# Nanobody binding to a GntR family transcriptional regulator

The nanobody covers a surface of this Actinomycetes GntR family transcriptional regulator where a proline-containing loop runs into a helix bearing acidic, aromatic and aliphatic side chains. Nearby strands and an aspartate from the preceding helix complete the patch.

Target sequence: MFSESSPIFQQLAAQIANDIVAGTYPEGTAVPSASEYAIFYQMNPATAGKAVNVLVEQGVLFKKRGVGMFVSEGARELLSAQRHAAFRALFVEPLVREAHVLGIETEELARMIAAETESQSQNQDPSQSQTPHRNPTIEKEALS

Starting nanobody: EVQLVESGGGLVQAGGSLRLSCVASGIIVSISSLAWYRQPPGNERDWVATIQIDSISYADSVKGRFTVSRDNAKNTLYLQMNSLEPEDTATYYCWDQFRKIWGQGTLVTVSS

Predicted starting complex, target first:
Amino acid sequence: MFSESSPIFQQLAAQIANDIVAGTYPEGTAVPSASEYAIFYQMNPATAGKAVNVLVEQGVLFKKRGVGMFVSEGARELLSAQRHAAFRALFVEPLVREAHVLGIETEELARMIAAETESQSQNQDPSQSQTPHRNPTIEKEALS
Amino acid sequence: EVQLVESGGGLVQAGGSLRLSCVASGIIVSISSLAWYRQPPGNERDWVATIQIDSISYADSVKGRFTVSRDNAKNTLYLQMNSLEPEDTATYYCWDQFRKIWGQGTLVTVSS
């Protein structure tokens, strides 16, 4: 699940962000606590806390005092905008660079992209949808 | 092989009460992050409440009327629903936040 190539707290923060972008944790809803992440992934609680704090500092999560951690209003848009801004550098530039190396002309590359888009649409079944889009609220209570 | 099985749904008059159960296997409810969602007919699933190790939270629309609790001996999550309104009509689902596993749902119909 987690690799040795980068700090675990960064990898966890990325997973939480992915879940938010995917709609698994809707805006206004509670995310698992740092301790719950630590238990589930069998990681140091301080590491889990650091991952959560990264997202708080980015404005993706916020803490309701005495209640818990919640997904910020606008978090999906913020994360999606960051991913969109990085999309060209992370995916398009390497694609075009390799196409140039292989002698694939721009028109043929465009046809390959169109064909792949159609292929993925035709192979996609109605899949398990993400969690509902409502924004829940967490209220902290003693658990028995 | 986590399984969540909801029960306790049915037809109830407005103002009435119901208690839903979610029996879990393959996980320990007392240390799990679980939630209740509901799907009104023809609509998307809406969050109702979440129970975590140290906290319980509720959607504003149900706060004060619905209560989440656990029975650790039976490994069961409950949703006590009071002062039911026709707008509470939905299929209610139990959900595991980490494993992203849904139960099959139990239908609650509130008649006016």
């Amino acid at each position: 699940m987690f690799s040795e190539s980068s700090p675990i707290f960064q990898q966890l923060a990325a997973q939480i962000a992915n879940d938010i972008v995917a709609g698994t944790y809707p805006e206004g809803t509670a995310v698992p606590s740092a301790s719950e992440y630590a238990i589930f992934y069998q990681m140091n609680p301080a590491t889990a806390g650091k991952a959560v704090n990264v997202l708080v500092e980015q404005g993706v999560l916020f803490k309701k005092r005495g209640v818990g951690m919640f997904v910020s209003e606008g978090a999906r848009e913020l994360l999606s905008a960051q991913r969109h801004a990085a999309f060209r550098a992370l995916f398009v530039e390497p694609l075009v660079r390799e196409a140039h190396v292989l002698g694939i002309e721009t028109e043929e590359l465009a046809r390959m992209i169109a064909a792949e888009t159609e292929s993925q649409s035709q192979n996609q079944d109605p899949s398990q949808s993400q969690t509902p889009h409502r924004n829940p609220t967490i209220e902290k209570e003693a658990l028995s | 092989e986590v399984q969540l099985v909801e029960s306790g749904g049915g037809l109830v008059q407005a103002g009435g009460s119901l208690r839903l159960s979610c029996v879990a296997s393959g996980i320990i409810v007392s240390i799990s992050s679980l939630a209740w969602y509901r799907q009104p007919p023809g609509n998307e699933r809406d969050w109702v409440a979440t129970i975590q190790i140290d906290s319980i939270s509720y959607a504003d629309s149900v706060k004060g009327r619905f209560t989440v609790s656990r029975d650790n001996a039976k490994n069961t999550l409950y949703l006590q629903m009071n002062s039911l309104e026709p707008e509470d009509t939905a299929t209610y689902y139990c959900w595991d936040q980490f494993r992203k596993i849904w139960g099959q749902g139990t239908l609650v119909t509130v008649s006016s």

All structures and binding effects here are computed predictions, not laboratory measurements. Numbering is sequential along each chain and follows no antibody scheme. Every mutation is in the binder, whose variable loops are CDR1, CDR2 and CDR3, and each round starts from the running best.

## Round 1: Trp95Asp

Trp95, in CDR3, rests against target Thr24 and Tyr25. Built from the starting design, the Trp95Asp variant is predicted to be the weaker binder and is dropped. It has no reliable bound arrangement, probably because a short, charged side chain cannot replace the broad indole surface.

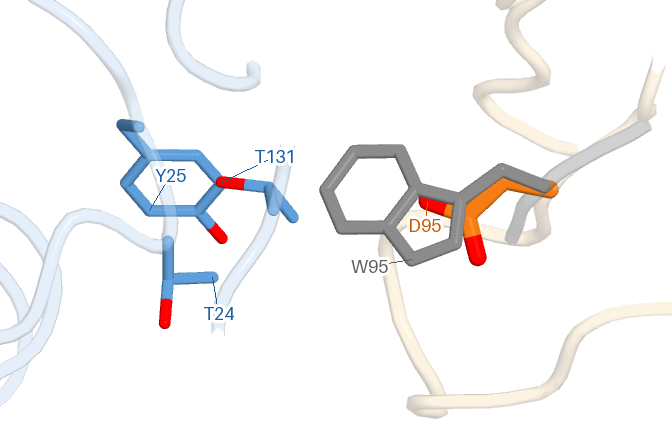
Trp95Asp is overlaid on the earlier pose near target Thr24, Tyr25 and Thr131, with the old side chain gray, the new one orange and target residues blue. Here and below, any dashes link polar atoms that lie close in one sampled model; some don't hold up in repeat predictions, and the text doesn't count them.

## Round 2: Asp54His, Ser57Val and Phe98Val

Asp54 and Ser57 in CDR2 make no lasting target contact, while Phe98 in CDR3 sits among target Pro32, Glu36, Tyr37 and Phe40. With Asp54His, Ser57Val and Phe98Val, predicted binding appears diminished, and the set is discarded. The variant's placement is uncertain. Valine may be too short for this largely hydrophobic patch, but its effect is not isolated.

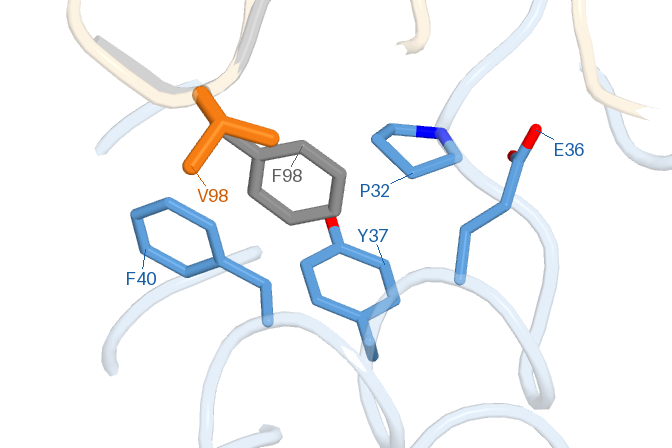
Phe98Val is overlaid on the earlier pose beside target Pro32, Glu36, Tyr37 and Phe40.

## Round 3: Ile51Asn, Ser55Leu and Tyr58Val

Of these CDR2 residues, Ser55 grazes target Val67, while Ile51 and Tyr58 have no consistent partner. For modelled binding, Ile51Asn, Ser55Leu and Tyr58Val together are detrimental and are not kept. No dependable pose emerges. The original contacts explain little, though Ile51 or Tyr58 may support the loop's shape.

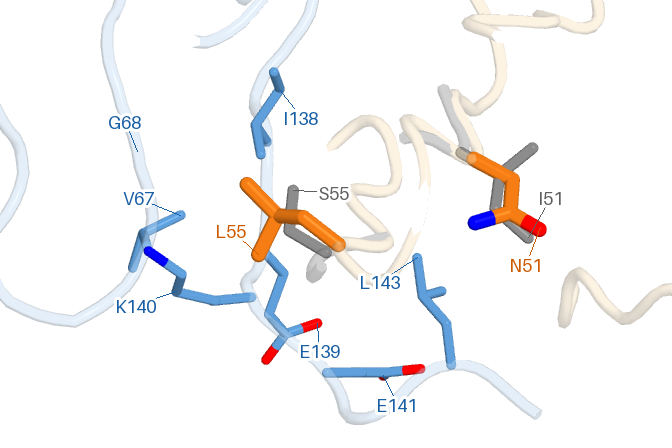
Ser55Leu and Ile51Asn are overlaid on the earlier pose, with target residues including Val67, Gly68 and Ile138.

## Round 4: Thr50Asp, Ile51Pro and Ser57Met

Thr50, Ile51 and Ser57, all in CDR2, lack stable target contacts. Relative to the running best, Thr50Asp, Ile51Pro and Ser57Met are predicted to disfavor complex formation, so the starting design stays. The variant cannot be placed reliably. Proline removes a backbone hydrogen-bond donor and could distort CDR2, although any of the three may be responsible.

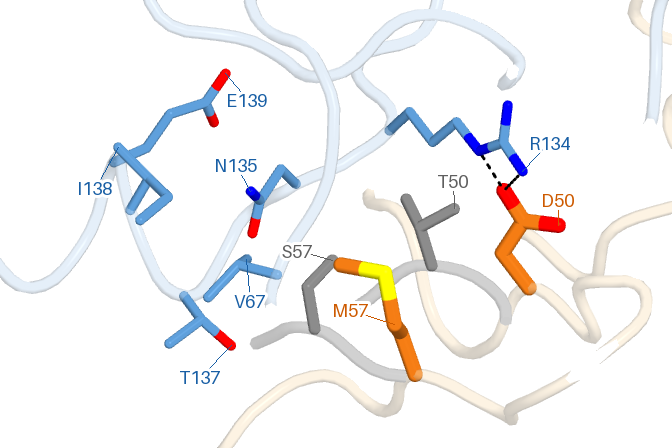
Ser57Met and Thr50Asp appear with target residues including Val67, Arg134 and Ile138.

## Round 5: Phe98Trp

Phe98Trp enlarges the CDR3 ring that meets target Pro32, Glu36, Tyr37 and Phe40. Carrying it, the binder forms a weaker predicted interaction than the running best, and phenylalanine stays. The bound geometry is unresolved, but the indole may be too bulky for this patch.

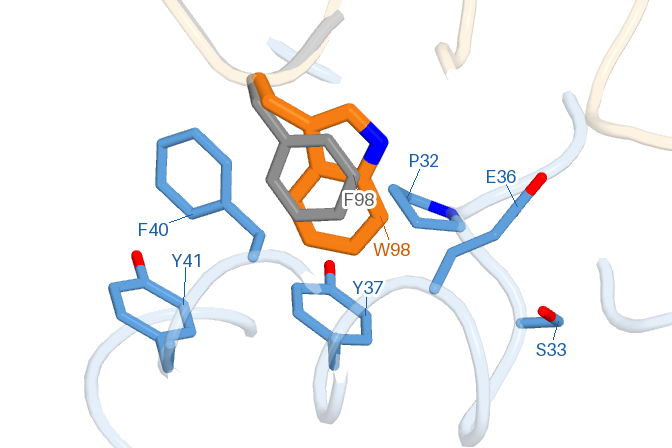
Phe98Trp is overlaid on the earlier pose among target residues including Pro32, Glu36, Tyr37 and Phe40.

## Round 6: Ile31Asp

Ile31, in CDR1, has no persistent target contact. With Ile31Asp, the binder is expected to bind far more strongly, and it becomes the running best. Asp31 also lacks a steady partner, so direct contacts do not explain the gain. The binder shifts on the target, suggesting that a polar residue here favors a different seating.

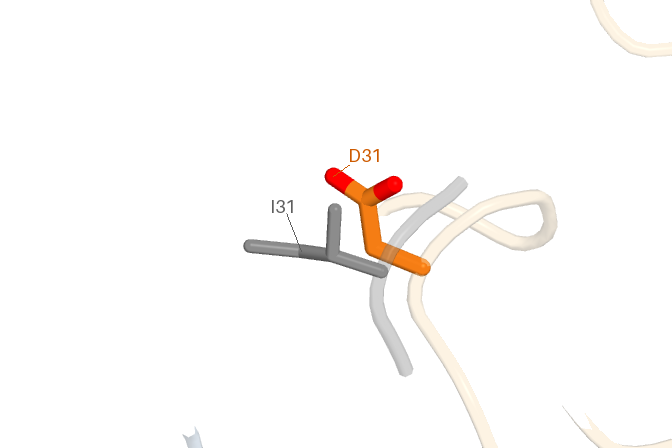
Ile31Asp is shown with no target residue near enough to draw.

## Round 7: Ser32Ala, Asp54Arg and Ser55Asp

Binder Ser32 in CDR1 and Asp54 in CDR2 make no regular contact, while Ser55 hydrogen-bonds to the backbone of target Val67. The variant with Ser32Ala, Asp54Arg and Ser55Asp is the stronger predicted binder, and all three are carried forward.

Ala32 still has no stable partner, Arg54 brushes target Glu36, and Asp55 lies against Val67. Swapping negative for positive charge near Glu36 may help, but no single mutation can take the credit.

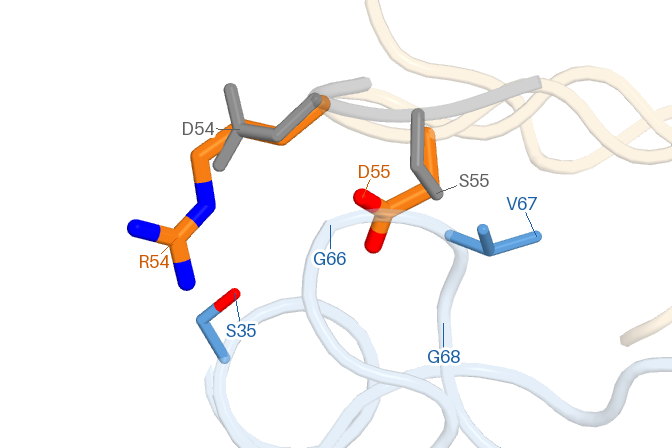
Ser55Asp and Asp54Arg appear with target Ser35, Gly66, Val67 and Gly68.

## Round 8: Phe98Leu

Binder Phe98 still contacts target Pro32, Glu36, Tyr37 and Phe40. In the presence of Phe98Leu, computed binding appears enhanced, giving a new running best.

Leucine keeps those partners while the binder resettles. Binder Asp31 now reaches target Ile39, and binder Ser33 trades its hydrogen bond to Glu36 for packing against Pro32 and Glu36. Binder Arg45 loses contact with target Pro132. Leucine plausibly covers the patch with less bulk than phenylalanine or tryptophan, yet reaches further than valine.

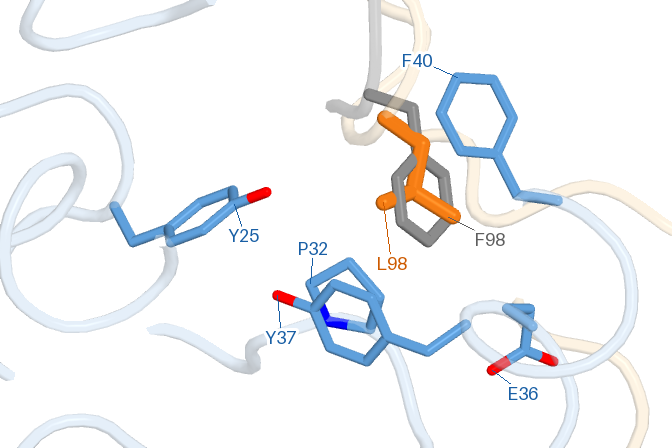
Phe98Leu is shown among target Tyr25, Pro32, Glu36, Tyr37 and Phe40.

## Round 9: Asp31Asn

Asp31Asn removes the charge from the CDR1 residue touching target Ile39. As far as predicted binding goes, it is about neutral, and aspartate stays. Asparagine keeps the Ile39 contact, suggesting that size and polarity matter more here than negative charge.

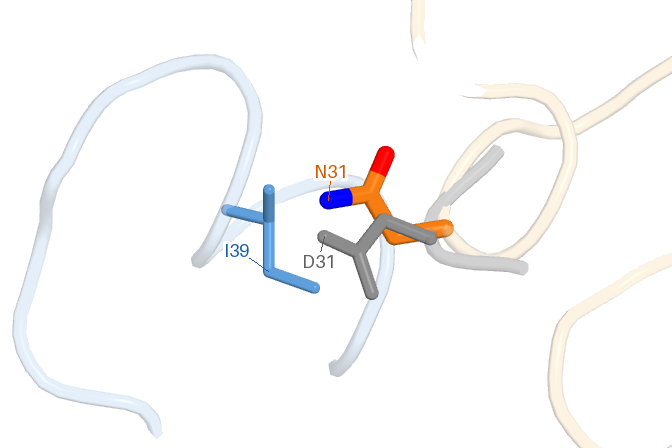
Asp31Asn is shown beside target Ile39.

## Round 10: Ser33Leu

Binder Ser33, in CDR1, nestles against target Pro32 and Glu36. Relative to the running best, Ser33Leu is predicted to disfavor complex formation greatly and is rejected. No trustworthy pose results. The space probably suits a small side chain, and leucine may hold the surfaces apart.

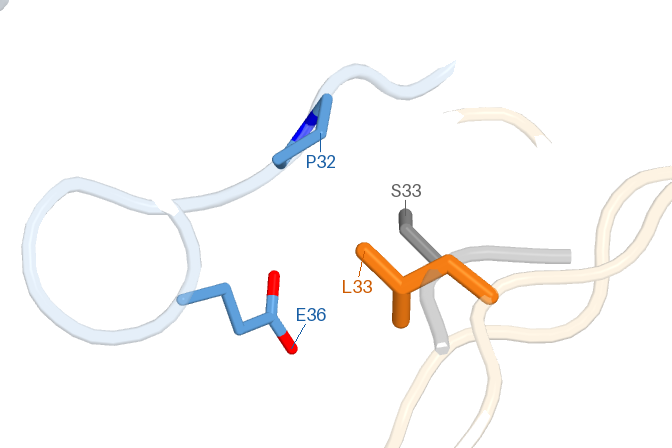
Ser33Leu is shown with target Pro32 and Glu36.

## Round 11: Ile53Leu

Ile53, in CDR2, contacts target Ser35 and Glu36, and its backbone hydrogen-bonds to Glu36. Carrying Ile53Leu, the binder forms a much weaker modelled interaction, so isoleucine remains. The variant has no well-defined placement. Because these residues are isomers, the likely cause is altered branching, which could upset both packing and backbone position.

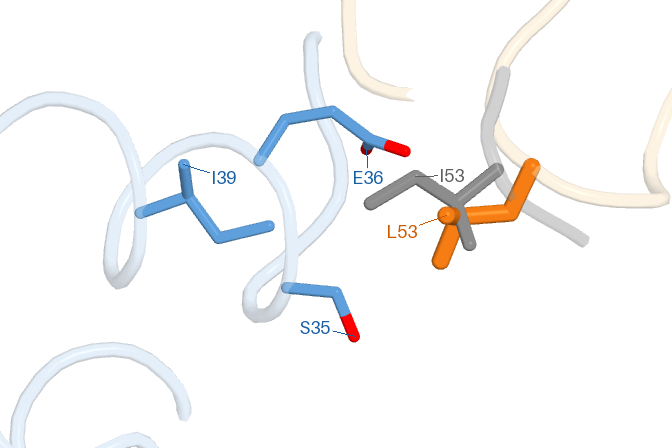
Ile53Leu is overlaid on the earlier pose near target Ser35, Glu36 and Ile39.

## Round 12: Gln97Asp

Gln97, in CDR3, lies against target Tyr25 and Pro32. Its backbone hydrogen-bonds to Tyr25, and it also bonds to the backbone of target Ala30. With Gln97Asp, the binder is expected to bind far less strongly, and the mutation is dropped. Its new contacts cannot be assigned with confidence. Aspartate is shorter and lacks the amide donor, so it probably cannot keep the Ala30 bond.

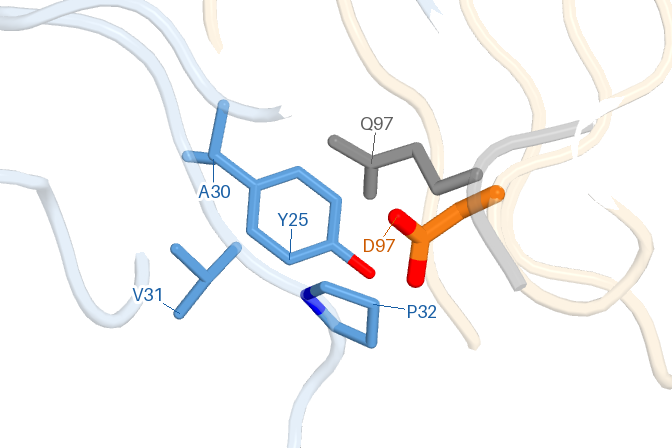
Gln97Asp is overlaid on the earlier pose beside target Tyr25, Ala30, Val31 and Pro32.

## Round 13: Ile56Phe

Ile56, in CDR2, only skims target Val67. The Ile56Phe variant is predicted to be neither clearly stronger nor weaker and is not adopted. Phenylalanine makes the same glancing contact, suggesting a peripheral position where extra bulk adds little.

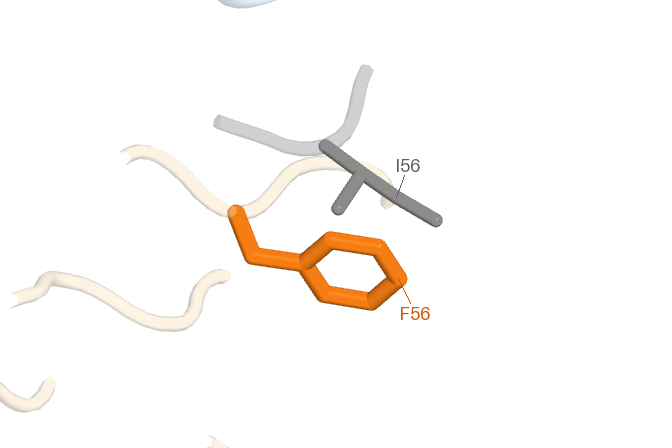
Ile56Phe is shown with no target residue within drawing range.

## Round 14: Ile28Thr, Asp55Ser and Leu98Phe

Binder Ile28 in CDR1 has no steady partner, Asp55 meets target Val67 and Gly68, and Leu98 covers target Pro32, Glu36, Tyr37 and Phe40. With Ile28Thr, Asp55Ser and Leu98Phe, predicted binding appears sharply diminished, and none is kept.

Thr28 gains no stable contact, Ser55 only grazes Val67, and Phe98 keeps leucine's partners. The binder moves, however, losing the packing of its Asp31 and Ser33. This reverses gains from round 8 and points toward position 98, though the other mutations may contribute.

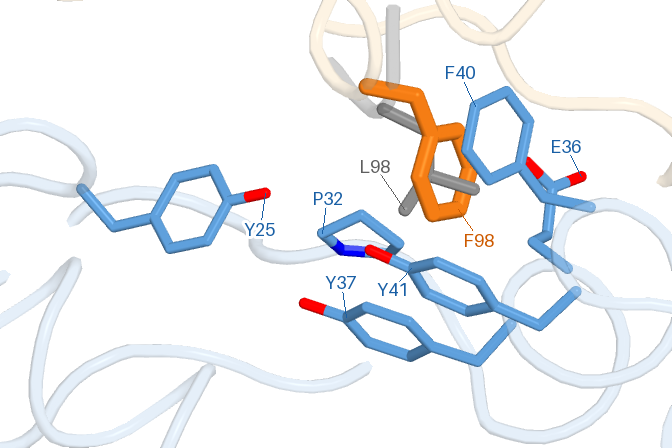
Leu98Phe is shown among target residues including Pro32, Glu36, Tyr37 and Phe40.

## Round 15: Asp31Ser

Asp31Ser shortens the CDR1 side chain that rests on target Ile39. For computed binding it is highly detrimental, and aspartate is retained. Serine holds no lasting contact and the pose changes, with binder Ser33 losing its packing against target Pro32 and Glu36, and binder Ile53 leaving target Ser35. Polarity alone seems insufficient without the reach of aspartate or asparagine.

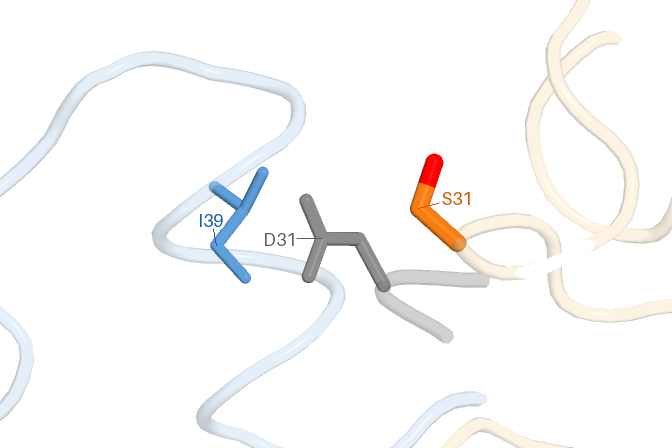
Asp31Ser is shown with target Ile39.

## Round 16: Arg99Leu

Arg99, in CDR3, leans on target Phe40. In the predictions, Arg99Leu seems to leave complex formation essentially unaffected, and the running best stands. Leucine still meets Phe40 despite a shift in pose, so this contact probably depends more on hydrocarbon surface than on charge.

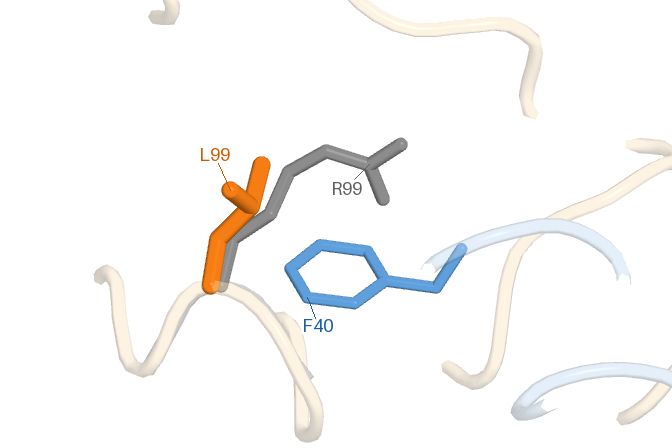
Arg99Leu is shown beside target Phe40.

## The overall best design

The round 8 design is the overall best, predicted to bind far better than the start and with a confidently modelled interface. It carries Ile31Asp, Ser32Ala, Asp54Arg, Ser55Asp and Phe98Leu.

Final sequence: EVQLVESGGGLVQAGGSLRLSCVASGIIVSDASLAWYRQPPGNERDWVATIQIRDISYADSVKGRFTVSRDNAKNTLYLQMNSLEPEDTATYYCWDQLRKIWGQGTLVTVSS

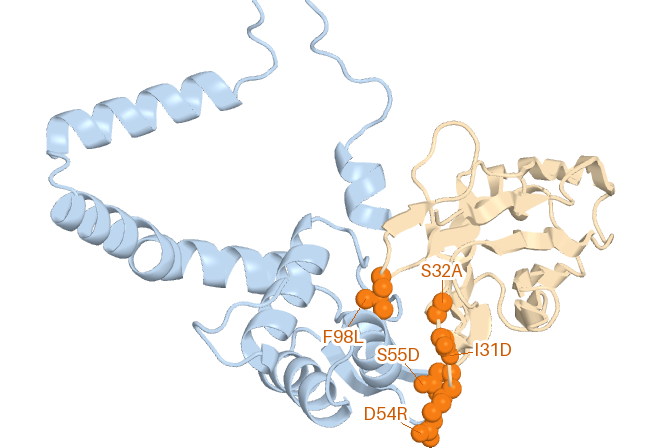
The whole final complex shows the target in pale blue and the binder in pale orange, with side chains that differ from the start as orange spheres.

## What this target wants from a binder

The predictions favor a close fit around target Pro32 and Glu36. In CDR3, that means glutamine at 97 to hydrogen-bond with the target loop and a medium-sized hydrophobic residue, leucine, at 98. CDR1 does best with a small residue at 33 and aspartate or asparagine at 31. In CDR2, the predictions favor β-branched Ile53, while Arg54 and Asp55 are supported only as a set with CDR1 Ala32.

Binder Gln52 hydrogen-bonds to the backbone of target Val31, and binder Lys100 forms a salt bridge with target Asp19, though neither is tested by mutation. Binder positions 56 and 99 tolerate the hydrophobic replacements tried.

The predictions argue against extra bulk at 33, aromatic rings at 98, leucine at 53, isoleucine or serine at 31, and aspartate at 95 or 97. Both combinations that replace Ile51 also fare worse. Overall, they favor side chains sized to let all three loops settle on the target together.